The target is holo-[acyl-carrier-protein] synthase from Gammaproteobacteria.

Target sequence: MIVGIGSDLVHISRIEAVLERQGEAFAKRILRSEEFETFCQKNNPRQRAAFLAKRFAAKEALSKALKTGIGKVSWQHILVSNTASGAPEMTLSDEALKVFSTLGAKNIHLSLSDEQDMALAFVVLSA

Starting minibinder sequence: SNGLTDEEEAELLEQVKELRPLLYQAIEELSKGKGAIPADDVARVISMNGMTDLLIMFPGYQAEIGDDDKLYSYDDIDELMAVFLKTIKELKNR

Predicted structure:
Amino acid sequence: MIVGIGSDLVHISRIEAVLERQGEAFAKRILRSEEFETFCQKNNPRQRAAFLAKRFAAKEALSKALKTGIGKVSWQHILVSNTASGAPEMTLSDEALKVFSTLGAKNIHLSLSDEQDMALAFVVLSA
Amino acid sequence: SNGLTDEEEAELLEQVKELRPLLYQAIEELSKGKGAIPADDVARVISMNGMTDLLIMFPGYQAEIGDDDKLYSYDDIDELMAVFLKTIKELKNR
Repeated sequence: MIVGIGSDLVHISRIEAVLERQGEAFAKRILRSEEFETFCQKNNPRQRAAFLAKRFAAKEALSKALKTGIGKVSWQHILVSNTASGAPEMTLSDEALKVFSTLGAKNIHLSLSDEQDMALAFVVLSA
Repeated sequence: SNGLTDEEEAELLEQVKELRPLLYQAIEELSKGKGAIPADDVARVISMNGMTDLLIMFPGYQAEIGDDDKLYSYDDIDELMAVFLKTIKELKNR
């Protein structure tokens, strides 16, 4: 049973512009330290912006699926990682986990895509 | 390219126009008579209305999430709208 759904589209160039203006502080607000390590390993600014855009979109989409938006549910409560096969997955903590549990959700289904200047995330929460 | 098209600019300007009354209404509903709301509530309104570019531009989102002592009054919302308009102009001129 689906208990929540959310999606988000992000212009990679918009993320890149904020990174140029504000540097790593912006990335650190969105990314958990584990994700930031991967961000720093990207070879060039465009690849870093694309990585961050996908994490931004994923966390926004998750917050919409929780029906809260970002606020009390923080960027730092949401970790995006990869399985051994390379598929993206999400791990929740703190307020995000509390809301997830209160909704009766058991599973998070995440799909990430990017093409040209757009990053897309799609999140389904199932019981 | 990296600059905004005329169409993208128009869409963002319309979002700023629509957002202002939504944030005023959020103050009315959530502030409990204090006349101000924290950055968390401002960000939630922007996020739940699908205004992702404005959320990225929101200075409080970048600095003030989780700070319940930093509040946005009606005047702070008006200043935020001006910040958005300035940022949109900068992106258009790139």

Every structure and change in binding described here is a computed prediction, not a laboratory measurement.

The first round substitutes D to L at position 53, in the binder's third helix, where the aspartate lies against the target's R14 and forms a salt bridge with it. Should this substitution be made, recognition of the target is predicted to deteriorate. The variant cannot be placed with confidence, so its contacts are unknown. Leucine is similar in size but uncharged, which suggests that the charge matters. The starting design remains the running best.

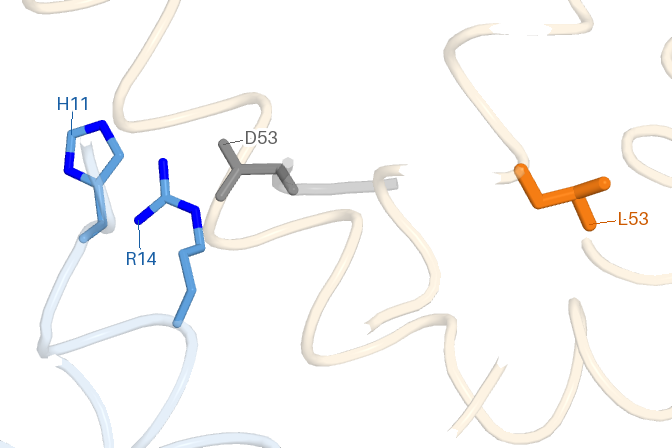
D to L at position 53, overlaid on the earlier pose near target H11 and R14, with the old side chain gray, the new one orange and target residues blue. Here and below, any dashes link polar atoms that lie close in one sampled model; the description keeps to bonds found in a majority of the models.

The next round pairs L to N at position 4 with M to Y at position 48. The leucine, in a loop, only grazes the target's R14, while the methionine, in the second helix, rests on the target's K67–T68–G69 loop. Predicted binding by this variant trails that of the running best, and no reliable pose emerges. A rigid ring may fit that loop less well than flexible methionine, but either substitution could be responsible. Both are dropped.

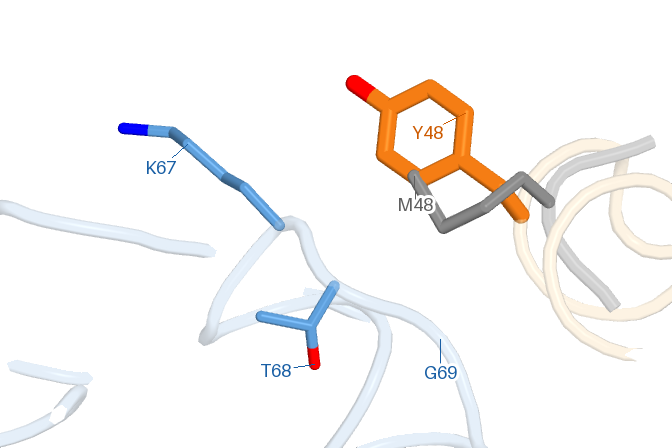
M to Y at position 48, beside target K67, T68 and G69.

I to T at position 65 alters a third-helix residue that just brushes the target's G71. On this prediction, the substitution makes binding stronger. The threonine has no lasting contact with the target, but the backbone of binder A63 gains a hydrogen bond to target R29. The benefit may therefore be indirect, with a smaller, more polar side chain letting this end of the helix settle differently. The variant becomes the running best.

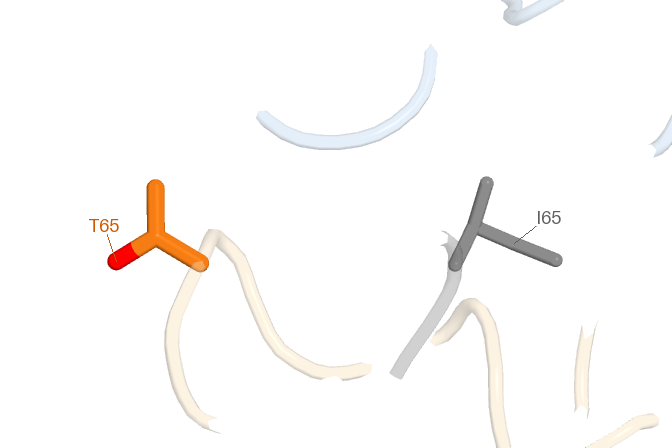
I to T at position 65, with the old binder overlaid on the new pose and no target residue near enough to draw.

E to I at position 8 replaces a first-helix glutamate that forms a salt bridge with the target's R14. The likely result, as modelled, is a large loss in affinity. No dependable pose is found, and the glutamate stays. Together with the result at position 53, this suggests that R14 needs acidic partners on both helices, a role that a hydrocarbon side chain cannot fill.

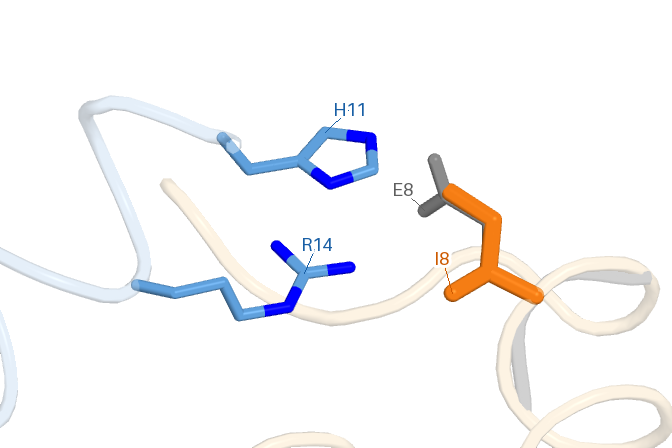
E to I at position 8, near target H11 and R14.

In the binder's fourth helix, L to E at position 91 changes a residue in faint contact with target R14 and A17. The substitution is a predicted loss for binding and is not kept. The glutamate does form a salt bridge with target R21, but binder I56 shifts from target R14 to V18, and binder Q62 leaves V18. An exposed ion pair may be too little compensation for disturbing the packing nearby.

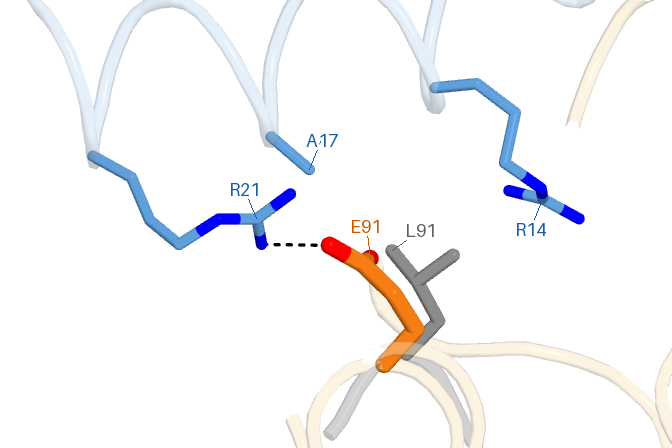
L to E at position 91, with target R14, A17 and R21.

D to L at position 68 falls in a binder loop, where the aspartate pairs with the target's R29. Engineered into the running best, it is expected to loosen binding. The leucine finds no stable partner. Binder T52 gains contact with target F56, and binder I56 and Q62 shift as in the previous round. Loss of the salt bridge is the simplest explanation, and D68 is retained.

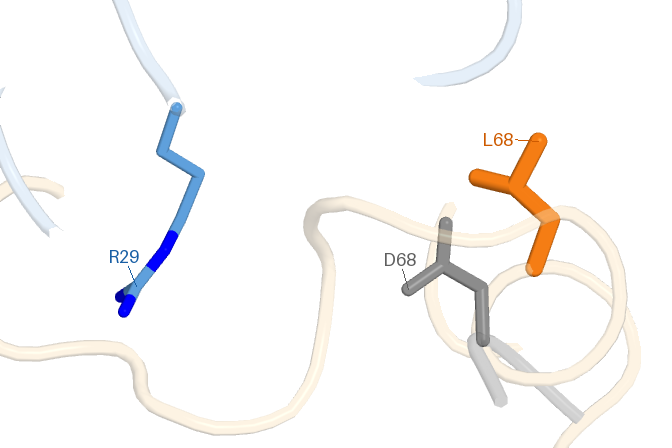
D to L at position 68, beside target R29.

Another round combines A to K at position 43 with E to K at position 64. The second-helix alanine lightly touches target I70, while the third-helix glutamate lies against target A25 and K28, forming a salt bridge with the latter. Should both be made, predicted recognition deteriorates. Binder K43 sits near the like charge of target R29, K64 has no persistent contact, and binder A63 loses its hydrogen bond to R29, though binder E90 gains a salt bridge with target R21. Added positive charge plausibly suits this basic surface poorly, but the two effects cannot be separated. Neither lysine is kept.

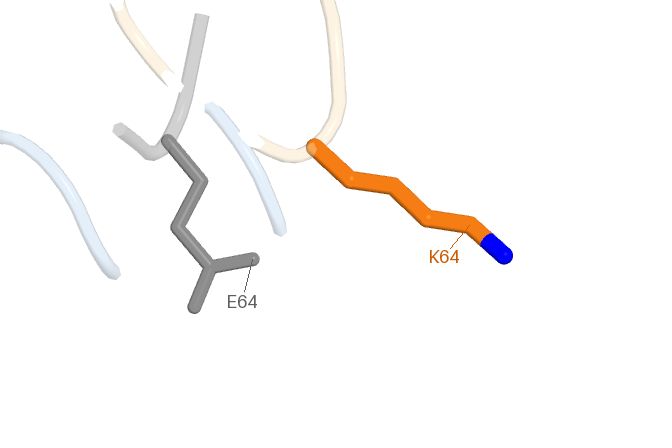
E to K at position 64, with the old binder overlaid on the new pose and no target residue within drawing range.

R to N at position 94 changes the binder's C-terminal residue, which rests on target A17 and forms a salt bridge with target E20. Computed binding by the variant falls behind that of the running best. The asparagine makes no consistent contact, probably because it has neither the reach nor the charge to engage E20. The arginine stays.

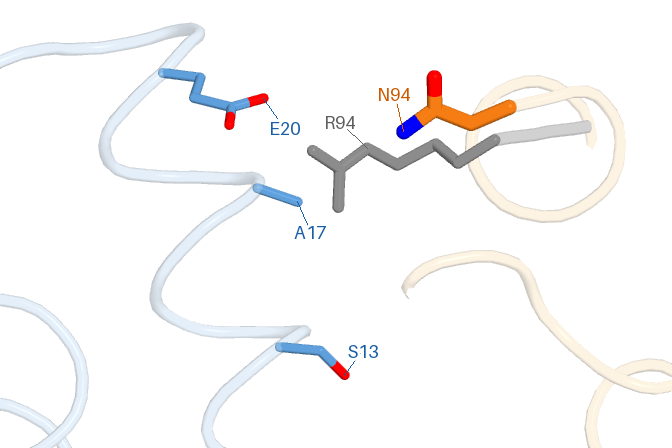
R to N at position 94, near target S13, A17 and E20.

E to D at position 64 shortens the glutamate that meets target A25 and K28 while keeping its charge. On this prediction, binding becomes weaker, so the substitution is set aside. The aspartate lies against target Q76 instead. Target R29 loses its bonds to binder A63 and D68, and binder T52 no longer packs against target D8. Negative charge alone seems insufficient: glutamate's length, or its greater preference for helices, may also count.

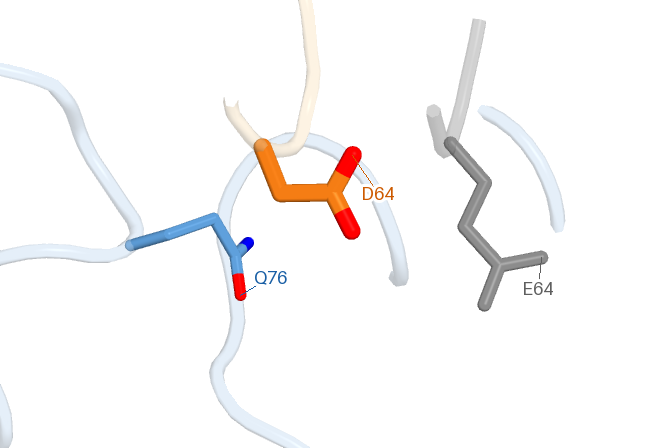
E to D at position 64, beside target Q76, with the old binder overlaid on the new pose.

I to S at position 56 concerns a third-helix residue nestled against the target's R14, I15 and F56. The prediction points to a sharp drop in affinity. The variant has no trustworthy pose and is discarded. A small, polar serine would presumably leave this largely hydrophobic patch unfilled, which implicates the isoleucine as an anchor.

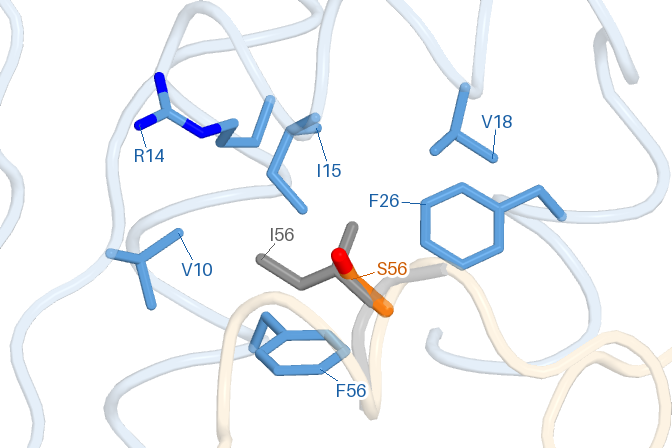
I to S at position 56, overlaid on the earlier pose among target V10, R14, I15, V18, F26 and F56.

G to Q at position 50 adds a side chain in the loop between the binder's second and third helices, where glycine scarcely reaches target K64. It is a loss for modelled binding. The glutamine lies along K64 and hydrogen-bonds to it, but the bond between binder A63 and target R29 disappears. The turn may depend on backbone angles that glycine adopts more easily, and the glycine is kept.

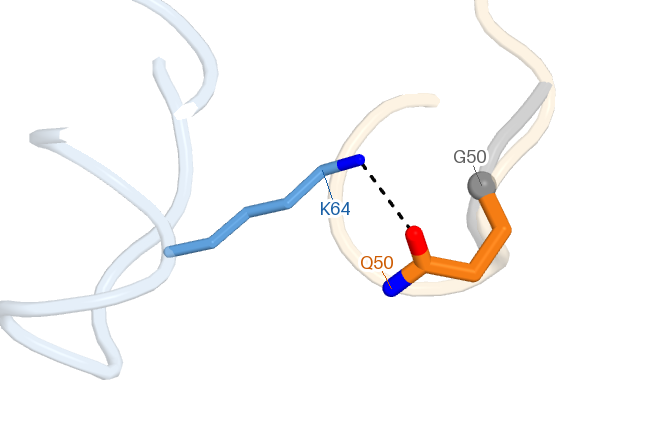
G to Q at position 50, beside target K64.

T to N at position 52 alters a third-helix residue that sits against D8, on a target strand, and hydrogen-bonds to it. Engineered into the running best, the substitution roughly preserves predicted binding. Asparagine keeps that bond, adds one to the backbone of target L9 and touches target F56. Meanwhile binder L55 leaves F56, and binder I56 trades target R14 and I15 for V18 and F26. Gains and losses appear to cancel, and the running best keeps its threonine.

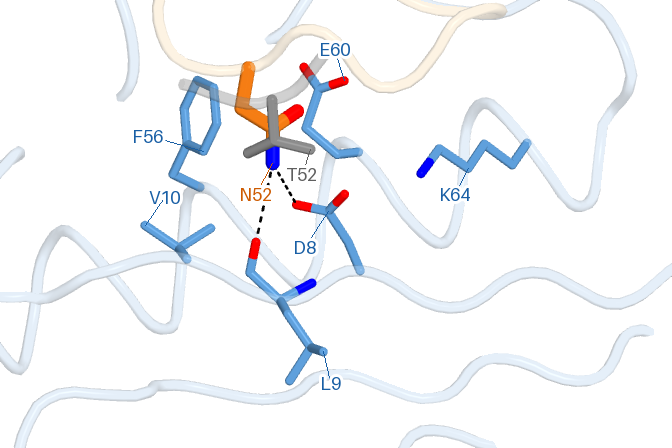
T to N at position 52, with target D8, L9, V10, F56, E60 and K64.

D to Y at position 68 puts an aromatic ring in place of the loop aspartate paired with target R29. Should this be done, recognition is expected to worsen. Although tyrosine can stack against arginine, here it only skims R29. Binder Y61 gains a backbone hydrogen bond to R29 but loses contact with target W75. As with leucine, the missing negative charge is the probable cause, so D68 stays.

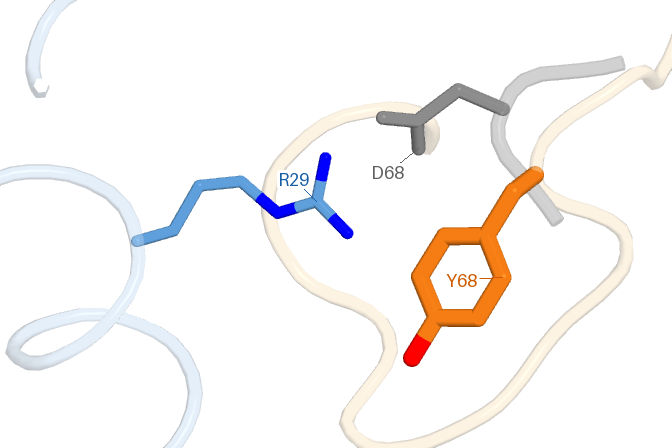
D to Y at position 68, next to target R29.

L to Q at position 55 makes a polar residue of a third-helix leucine that lies against target F56 and W75. Predicted binding by the variant far surpasses that of the running best. Glutamine keeps both aromatic contacts, binder T52 gains target V10, and binder P59 gains target F26 and I30, while binder Y61 lets go of target R29, I70 and W75. With the target's E60 close by, the site may prefer a side chain that can both pack and hydrogen-bond. This variant takes over as the running best.

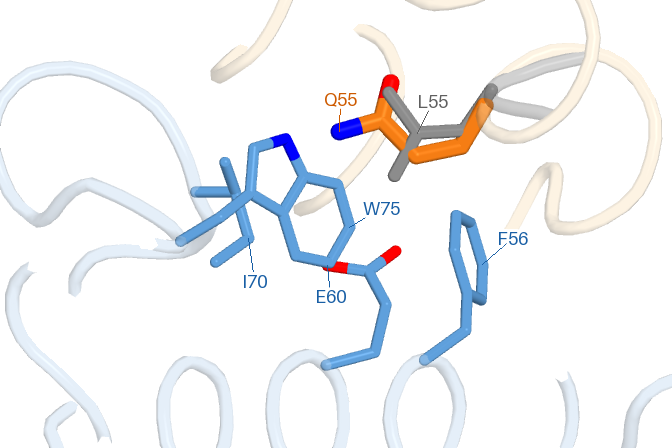
L to Q at position 55, among target F56, E60, I70 and W75.

A to T at position 63 enlarges a third-helix residue that rests on target A25. Here the model indicates a probable steep loss in affinity. The threonine makes only glancing contact with target R29. Binder P59 loses target F26 and I30, and binder Q62 comes off R29. A branched side chain seems to keep the two helices from fitting closely, and the alanine is retained.

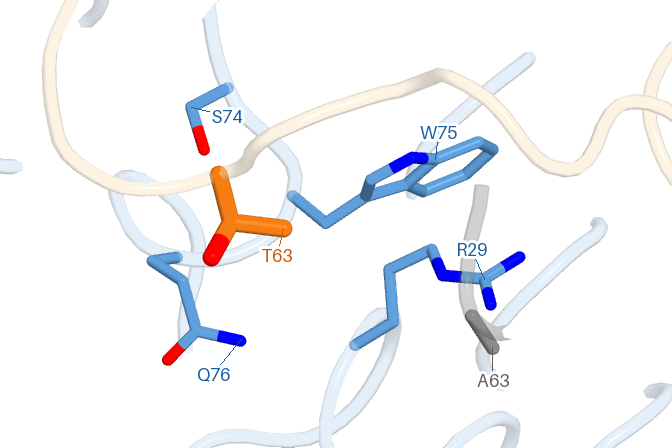
A to T at position 63, near target R29, S74, W75 and Q76, with the old binder overlaid on the new pose.

R to Q at position 44 comes together with P to A at position 59. The second-helix arginine makes a backbone-to-backbone hydrogen bond with target I70, and the third-helix proline sits on target F26 and I30. The pair is a large predicted gain for binding. Q44 keeps the backbone bond and adds contact with target T68, A59 still touches F26, and binder A43 settles on I70, although binder E64 loses a salt bridge with target R21. Removing a positive charge near the target's lysine-bearing loop could help, as could removing a proline from a helix, but neither is tested alone. Both enter the running best.

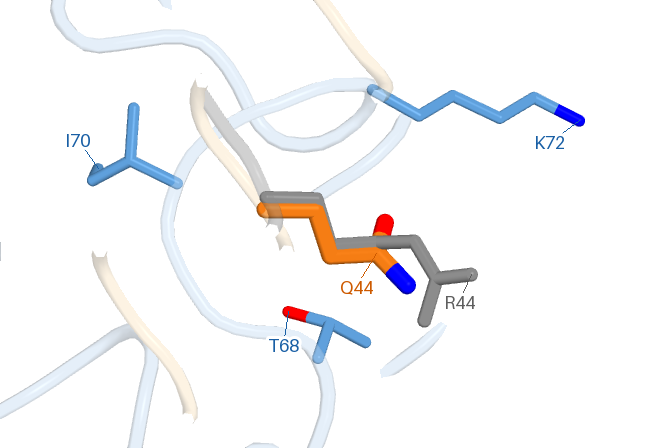
R to Q at position 44, beside target T68, I70 and K72.

L to M at position 4 is combined with D to A at position 53. The loop leucine is at the fringe of target R14, while the aspartate lies against that arginine in a salt bridge. Engineered into the running best, the pair loosens predicted binding and is not adopted. Both new residues make only marginal contact with R14. The lost salt bridge is the likelier cause, in line with the leucine variant at position 53, though the methionine may contribute.

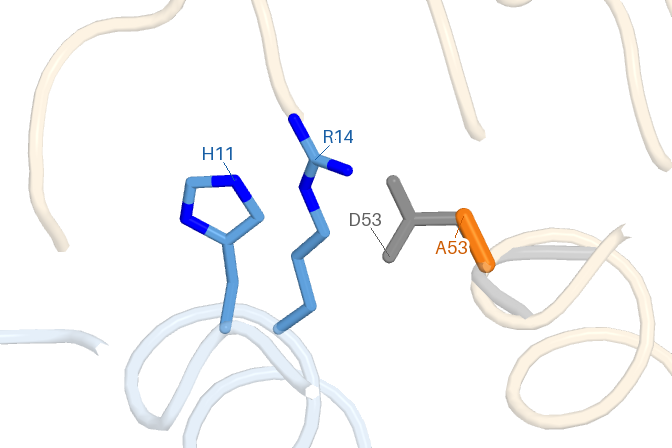
D to A at position 53, near target H11 and R14.

The best design overall carries R to Q at position 44, L to Q at position 55, P to A at position 59 and I to T at position 65. It is predicted to bind far better than the starting design, with a confidently modelled interface in which binder Q55 also hydrogen-bonds to target E60.

Final sequence: SNGLTDEEEAELLEQVKELRPLLYQAIEELSKGKGAIPADDVAQVISMNGMTDLQIMFAGYQAETGDDDKLYSYDDIDELMAVFLKTIKELKNR

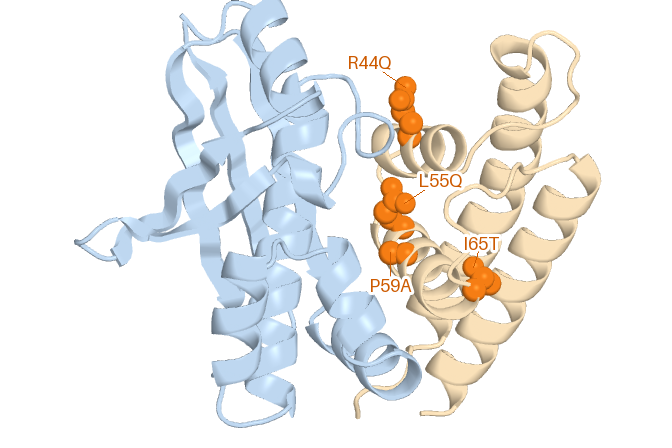
The final complex, with the target pale blue, the binder pale orange and the side chains that differ from the start as orange spheres.

Against this target, the predictions favor a hydrophobic anchor surrounded by well-placed charges. Binder I56 covers target I15 and F56, and Q55 offers both packing and a polar tip where the target's aromatic residues meet E60. Position 52 accepts threonine or asparagine as a hydrogen-bond partner for target D8. Binder E8 and D53 pair with target R14, D68 with R29, and R94 with E20, while position 64 does best as glutamate. Alanines at 59 and 63 sit close to the target helix bearing A25 and F26, and A43, Q44, S47 and M48 line the target loop from K67 to I70. Glycine is preferred at 50 and threonine at 65.

The predictions argue against neutralizing those charged residues, putting a small polar residue at 56 or a branched one at 63, and, less certainly, adding lysines near the target's basic residues. They also favor judging a new polar contact by what it displaces, since those gained at positions 50 and 91 come with weaker predicted binding.